Side-chain changes in a minibinder for sigma factor SigV

The target is the RNA polymerase sigma factor SigV from Eubacteriales.

Target sequence: MEELVRKAKQKDPEAFTELMRLHMQSMYKVARAYLSSDEDAADAVQETILTCYEKLPLLKHDKYFKTWMTKILMRKCCDILKSQKVIDFNGKTAEQGACDKSFEELEWKEVIGLLDEKYRLIMVLYYVEGFQTGEIAQILDMNENTVRTRLKRGKEQMQDVYVKKSGRRKPHGRKTGVAAKAAGRGGNSGSRMEKG

Starting minibinder sequence: SDEVFNELMKFYISLMLQMKGPIDKIREEGAREGWSPERVQAMIGKVERKYRPKMKLVLRLILAYENGEVTDAQARELREEIKAL

Folding the sequences together gives this model.
Amino acid sequence: MEELVRKAKQKDPEAFTELMRLHMQSMYKVARAYLSSDEDAADAVQETILTCYEKLPLLKHDKYFKTWMTKILMRKCCDILKSQKVIDFNGKTAEQGACDKSFEELEWKEVIGLLDEKYRLIMVLYYVEGFQTGEIAQILDMNENTVRTRLKRGKEQMQDVYVKKSGRRKPHGRKTGVAAKAAGRGGNSGSRMEKG
Amino acid sequence: SDEVFNELMKFYISLMLQMKGPIDKIREEGAREGWSPERVQAMIGKVERKYRPKMKLVLRLILAYENGEVTDAQARELREEIKAL
């Protein structure tokens, strides 16, 4: 990674192509957590790629490339949202559909879409993209304690959503929350819930 | 496959570089000749209108391919169609 970043800083087209290839899906996932349409997310990613090409030589520490790039992406997403507030429109997100991905991924994506916007982005950065709270603080220009608080509240809101949906169907993953523990594995189910 | 994804990415970056060259020249010449910011931006916009739509189509194809929405064969066919535009 750092070797690739170093070559891309020297305007090597193959190195830059490979660097963007490795991060394309990450950029898109983050953009879609913030923007409601595929079109807007593609625009943000495109602007980010262009800016990365121009400004990559200014990156001080090659190992922080992903954090640095994600900050640029957030600015582009914000710019798009600001330009759209003059025109109030209903952003529609794709509903769940046929997908080759795991059922766990589909259910998680659906639940994430139901979170408040201010928690959704932090949850995606932490759980999907694997950023640490300090990195998220840098990306979003906020105090790390604020990131931790919002992450905690996002987890709580997500768990509340899971509880409501679990009344009809169960997520695949193991919840570490109290609901999974309370469901136990007793043979004593009264009313039908698949006992979990 | 990784090979198809690499082909699409190379095409996208190639288009970006084809656009970037003229834009860099416009900025350098504008600074040297003292062109107004509005003039420089208008000239840059003309170059961008030539390349950005095709770049956007390629980027959307890349994302569709990564999401499993098109096959390897479909992605290669669509790349050739976009090239011909």

All structures and binding outcomes here are computed from models of the binder and target together, rather than measured.

The first trial makes the changes K20R/L59R in the binder, and the pair is predicted to diminish binding sharply. Originally, K20 on the binder's first helix lies against target Y53 and E54, while L59 on its second helix nestles among target M24, A42, V45 and Q46. The variant cannot be placed reliably, so its contacts are unknown. A charged arginine in leucine's largely nonpolar surroundings is a plausible problem, though the changes are not tested separately. The starting sequence remains the working design.

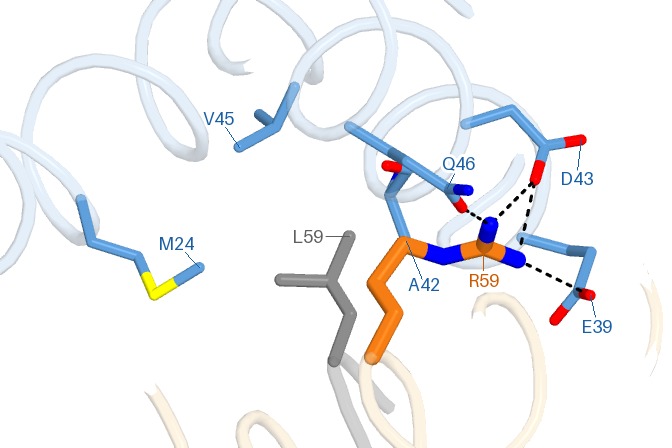
Binder change L59->R, with the old side chain in gray, the new one in orange, and target M24, E39, A42, D43, V45 and Q46 in blue. These views use one predicted model apiece and draw its polar contacts as dashes; some don't hold up in repeat predictions, and the text doesn't count them.

Next, M16->Y/I62->V comes out far behind in the prediction. Binder M16 had fitted against target F16, L50 and Y53, whereas binder I62 only grazed target M24. No dependable pose emerges. A rigid tyrosine may not fit where flexible methionine does, but the valine could also contribute.

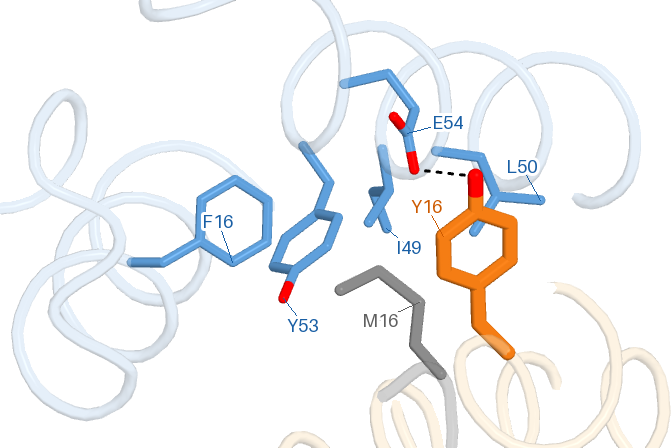
The binder's M16->Y, with target F16, I49, L50, Y53 and E54.

With D2->N/M19->I, the prediction is for greatly diminished binding. In the working design, binder D2 just brushes target R21, and binder M19 rests on target L50. Isoleucine branches close to the backbone and might meet that leucine less easily. The variant has no trustworthy pose, however, and these modest contacts do not explain so large a loss.

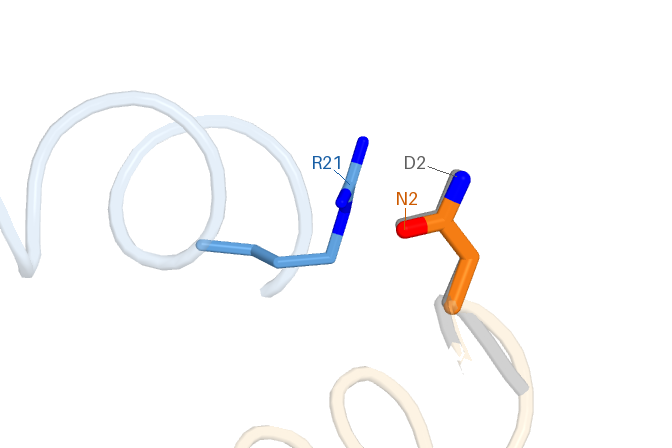
Binder change D2->N near target R21, with the variant laid onto the working design's pose.

Changing K56->R on the second helix is predicted to diminish binding. Arginine keeps the lysine's salt bridges to target E39 and D43 and adds a backbone hydrogen bond with target Q46. Elsewhere, though, binder F5 loses its contact with target M24. The bulkier charged group may shift how the binder sits, at a cost that outweighs the local gain, and the lysine stays.

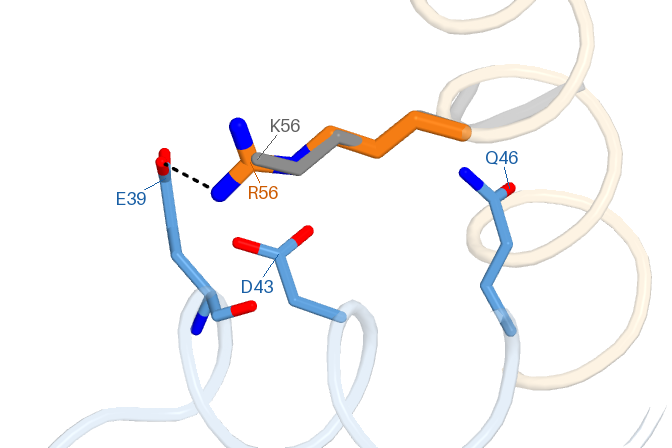
K56->R on the binder, beside target E39, D43 and Q46.

The trial of K20->Y comes out far ahead in the prediction. Like the lysine, the tyrosine lies against target Y53 and E54, but it also forms a hydrogen bond to E54. Its ring probably offers a firmer surface to the target's aromatic side chain, while its hydroxyl suits the neighboring carboxylate. Binder M55 loosens its contact with target Q46, apparently an affordable loss. Y20 joins the working design.

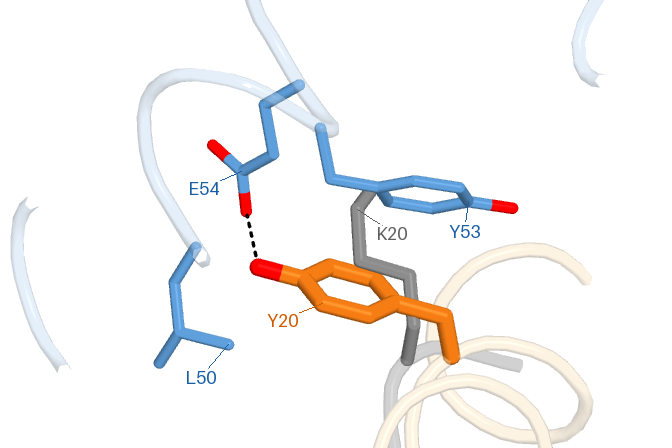
The binder's K20->Y, with target L50, Y53 and E54.

Against this new working design, N6->Y/M9->Y is predicted to diminish binding greatly. Binder N6 gives up a hydrogen bond to target R21, and its replacement only skims target T17, E18 and R21. At binder position 9, tyrosine still meets target R21 and M24 but loses methionine's contact with target M20. Either loss could matter, and the larger rings evidently do not guarantee a closer fit.

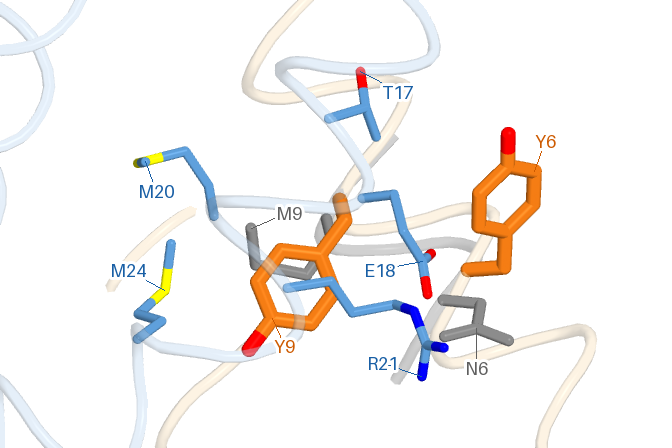
Binder changes N6->Y/M9->Y, with target T17, E18, M20, R21 and M24.

The prediction puts I13->A/R27->P behind the working design. Binder I13 had touched target F16 and T17, and the shorter alanine reaches only T17. Proline removes the salt bridge from binder R27 to target E54 and, lacking a backbone amide hydrogen, may also disturb the first helix. Target Q46 gains a backbone hydrogen bond with binder R52 but loses its snug fit against binder Y12. The cost cannot be assigned to either change alone.

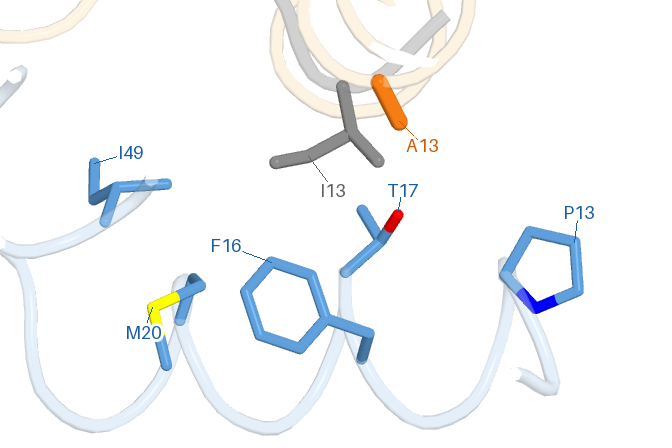
I13->A on the binder, with target P13, F16, T17, M20 and I49.

R60->H leaves predicted binding about the same. The binder's arginine makes only glancing contact with target E39 and A42, while histidine settles against E39. There seems to be little at stake in this exchange, and the working design keeps R60.

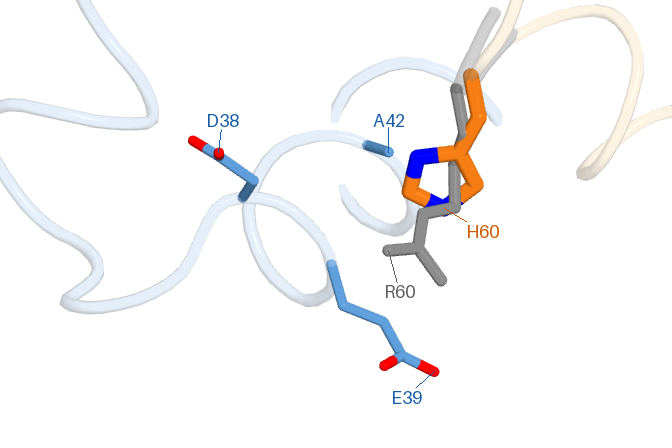
Binder change R60->H, beside target D38, E39 and A42.

A variant carrying Y12->N comes out behind in the prediction. Asparagine preserves the hydrogen bond to target Q46, but gives up the tyrosine's close fit against target Q46 and I49. Binder K56 also loses its salt bridge to target E39, although it gains contact with target D43, as binder M55 does with target L50. The likely lesson is that the ring contributes something the hydrogen bond alone cannot replace.

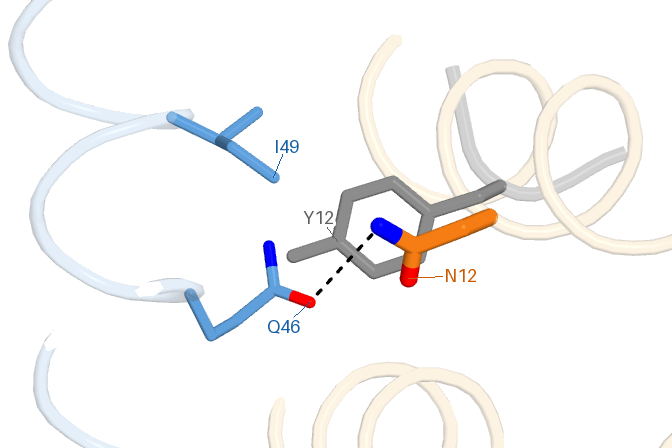
The binder's Y12->N, with target Q46 and I49.

On its own, L59->K is predicted to diminish binding severely. The leucine had sat among target M24, A42, V45 and Q46, and with lysine the model finds no convincing arrangement of the complex. This echoes the earlier variant with arginine here, now without a second change to cloud the result. Both are consistent with a patch that favors a hydrophobic side chain and penalizes a buried positive charge.

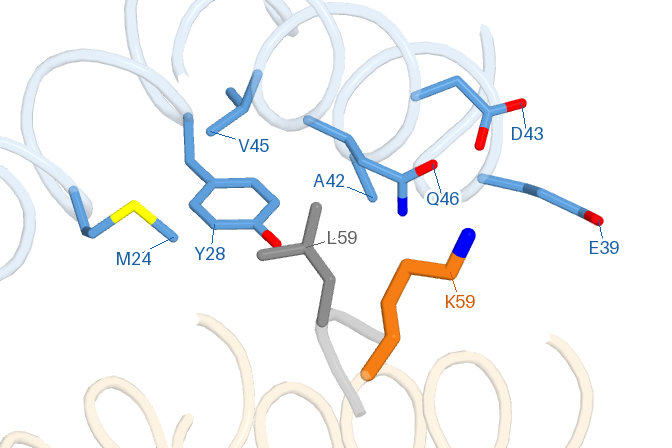
L59->K on the binder, with target M24, Y28, E39, A42, D43, V45 and Q46.

M9->Q lands far behind the working design in the prediction. Glutamine still touches target R21 and M24 but, like the tyrosine tried here, misses target M20. Other contacts go too: binder F5 with target R21, binder L59 with target M24, and the salt bridge from binder K56 to target E39. Glutamine is close to methionine in size, which suggests that this methionine-rich part of the target needs a nonpolar partner as well as a flexible one.

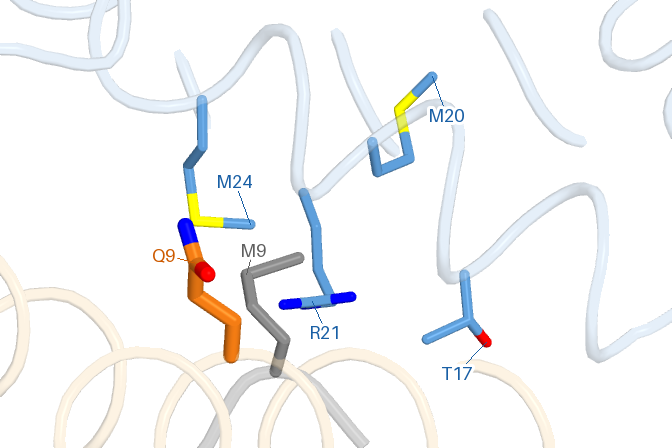
Binder change M9->Q, with target T17, M20, R21 and M24.

The charge reversal R39->E comes out roughly level in the prediction. Neither side chain makes lasting contact with the target from this spot on the binder's second helix, which probably explains the indifference. The change is not carried forward.

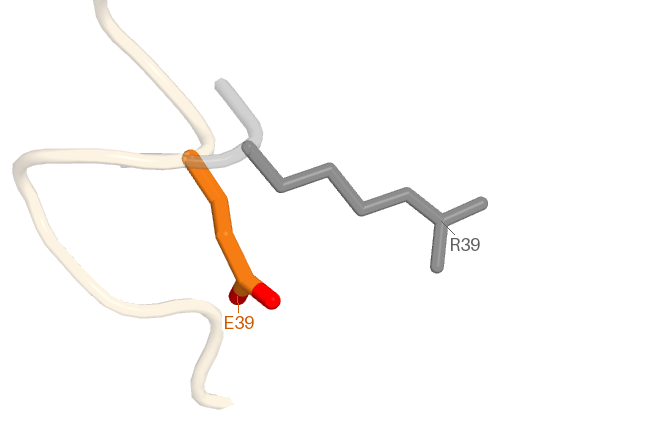
The binder's R39->E, with no target residue close enough to be drawn.

Together, N6->W/M55->Y are predicted to diminish binding by a wide margin. Tryptophan leans against target R21 but lacks the asparagine's hydrogen bond to it. The new tyrosine presses on target Q46, which methionine touched only lightly, while binder Y12 loses its close fit there and binder M19 parts from target L50. Crowding around Q46 is one possible cause. Another is the missing bond to R21, shared by both variants at binder position 6, although neither isolates that position.

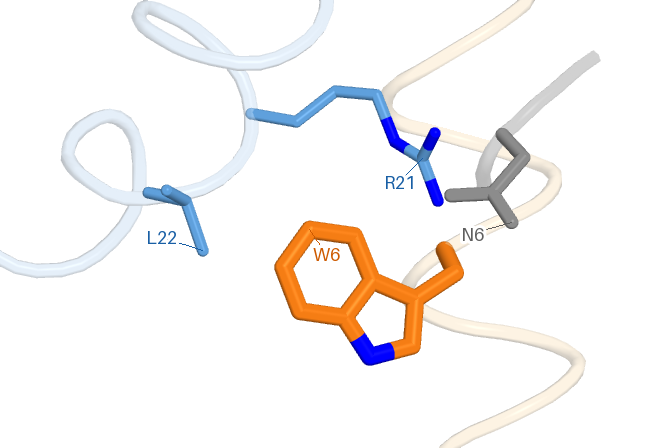
N6->W on the binder, beside target R21 and L22.

Trimming a side chain with M16->A puts the variant far behind in the prediction. A lone methyl group is unlikely to span target F16, L50 and Y53 as methionine does, and the binder's placement becomes uncertain. Taken with the earlier paired trial that put tyrosine here, this suggests a hydrophobic site that needs filling but is selective about shape.

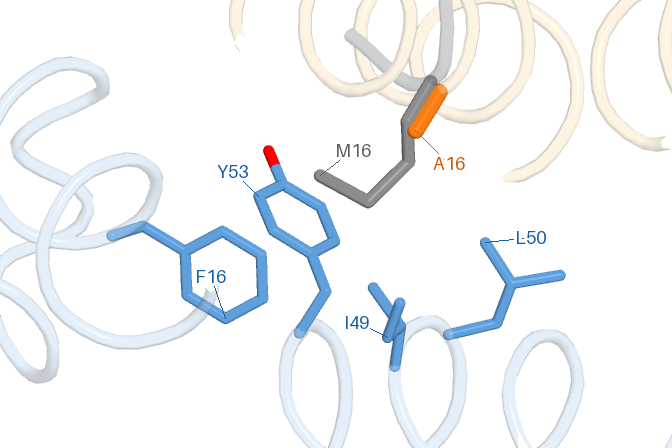
Binder change M16->A, with target F16, I49, L50 and Y53.

Toward the end of the second helix, L63->F/E66->M is predicted to boost binding. Binder L63 had touched target Y28 and A42; phenylalanine keeps both and also reaches target D38, A41 and V45. At binder position 66, methionine gives up glutamate's hydrogen bond to target Q25 but lies along target M24, Q25 and Y28. Broader nonpolar coverage is the likely benefit, although neither change can take the credit alone. Farther back along the helix, binder R52 gains a backbone hydrogen bond with target Q46, binder M55 closes against that same glutamine, and binder K56 meets target A42. Both changes enter the working design.

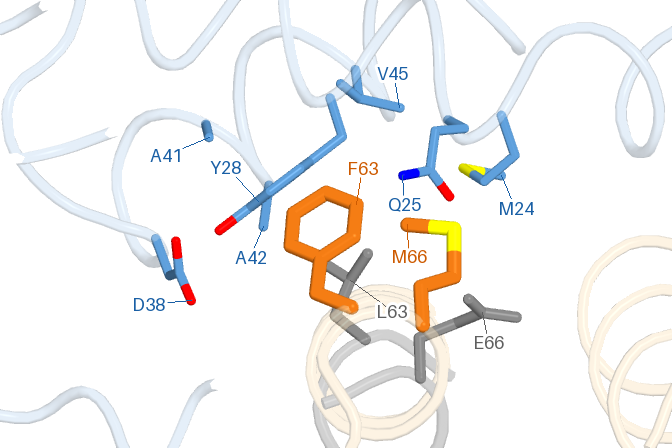
The binder's L63->F/E66->M, with target M24, Q25, Y28, D38, A41, A42 and V45.

E69->Q, in a binder loop, makes no appreciable difference to predicted binding. The glutamate sits near the similarly charged target D38, and glutamine removes that pairing without forming a stable contact of its own. Any repulsion may be too weak to matter, so E69 stays.

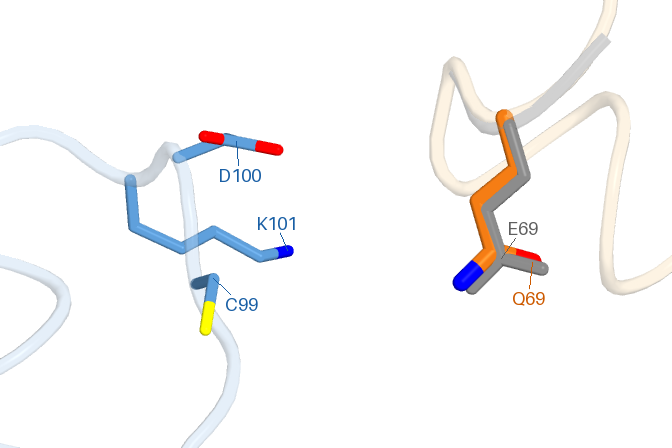
E69->Q on the binder, with target C99, D100 and K101.

Tried in the current working design, R60->H again comes out about even in the prediction. Binder R60 now lies against target D38, E39 and A42 and forms a salt bridge with E39. Histidine stays against D38 and A42 and hydrogen-bonds to E39, which appears to be an adequate substitute. The arginine is retained.

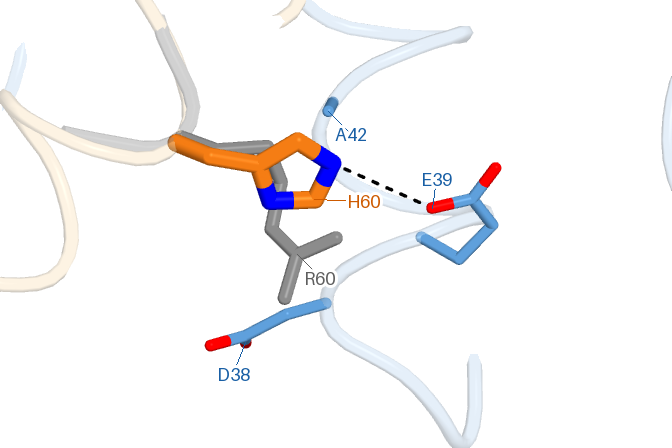
Binder change R60->H, shown with target D38, E39 and A42.

The best design overall carries K20->Y/L63->F/E66->M. It comes out far ahead of the start in the prediction, and its interface is modeled with confidence.

Its sequence: SDEVFNELMKFYISLMLQMYGPIDKIREEGAREGWSPERVQAMIGKVERKYRPKMKLVLRLIFAYMNGEVTDAQARELREEIKAL

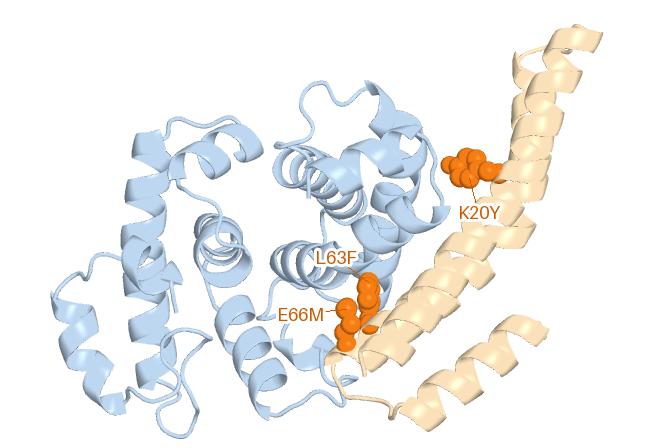
The whole final complex, with the target in pale blue, the binder in pale orange, and the side chains from K20->Y/L63->F/E66->M as orange spheres.

The predictions favor a binder whose helices present well-fitted nonpolar side chains, supported by polar contacts. On the first helix, that means methionine at position 9 against target M20 and M24, and another at position 16 against target F16, L50 and Y53. Tyrosine suits binder positions 12 and 20, where it combines a broad surface with a hydrogen bond to target Q46 and E54, respectively. Binder N6, I13, M19 and R27 also look worth keeping, though that evidence comes from paired changes.

On the second helix, the predictions favor leucine at position 59, lysine over arginine at 56 facing target E39 and D43, and phenylalanine at 63 together with methionine at 66 around target Y28. Binder positions 39, 60 and 69 tolerate the alternatives tried. The things to avoid are a positive charge at binder position 59, a polar replacement at 9, and smaller side chains at 12 or 16, with caution also warranted for bulky rings at 6, 9, 16 and 55.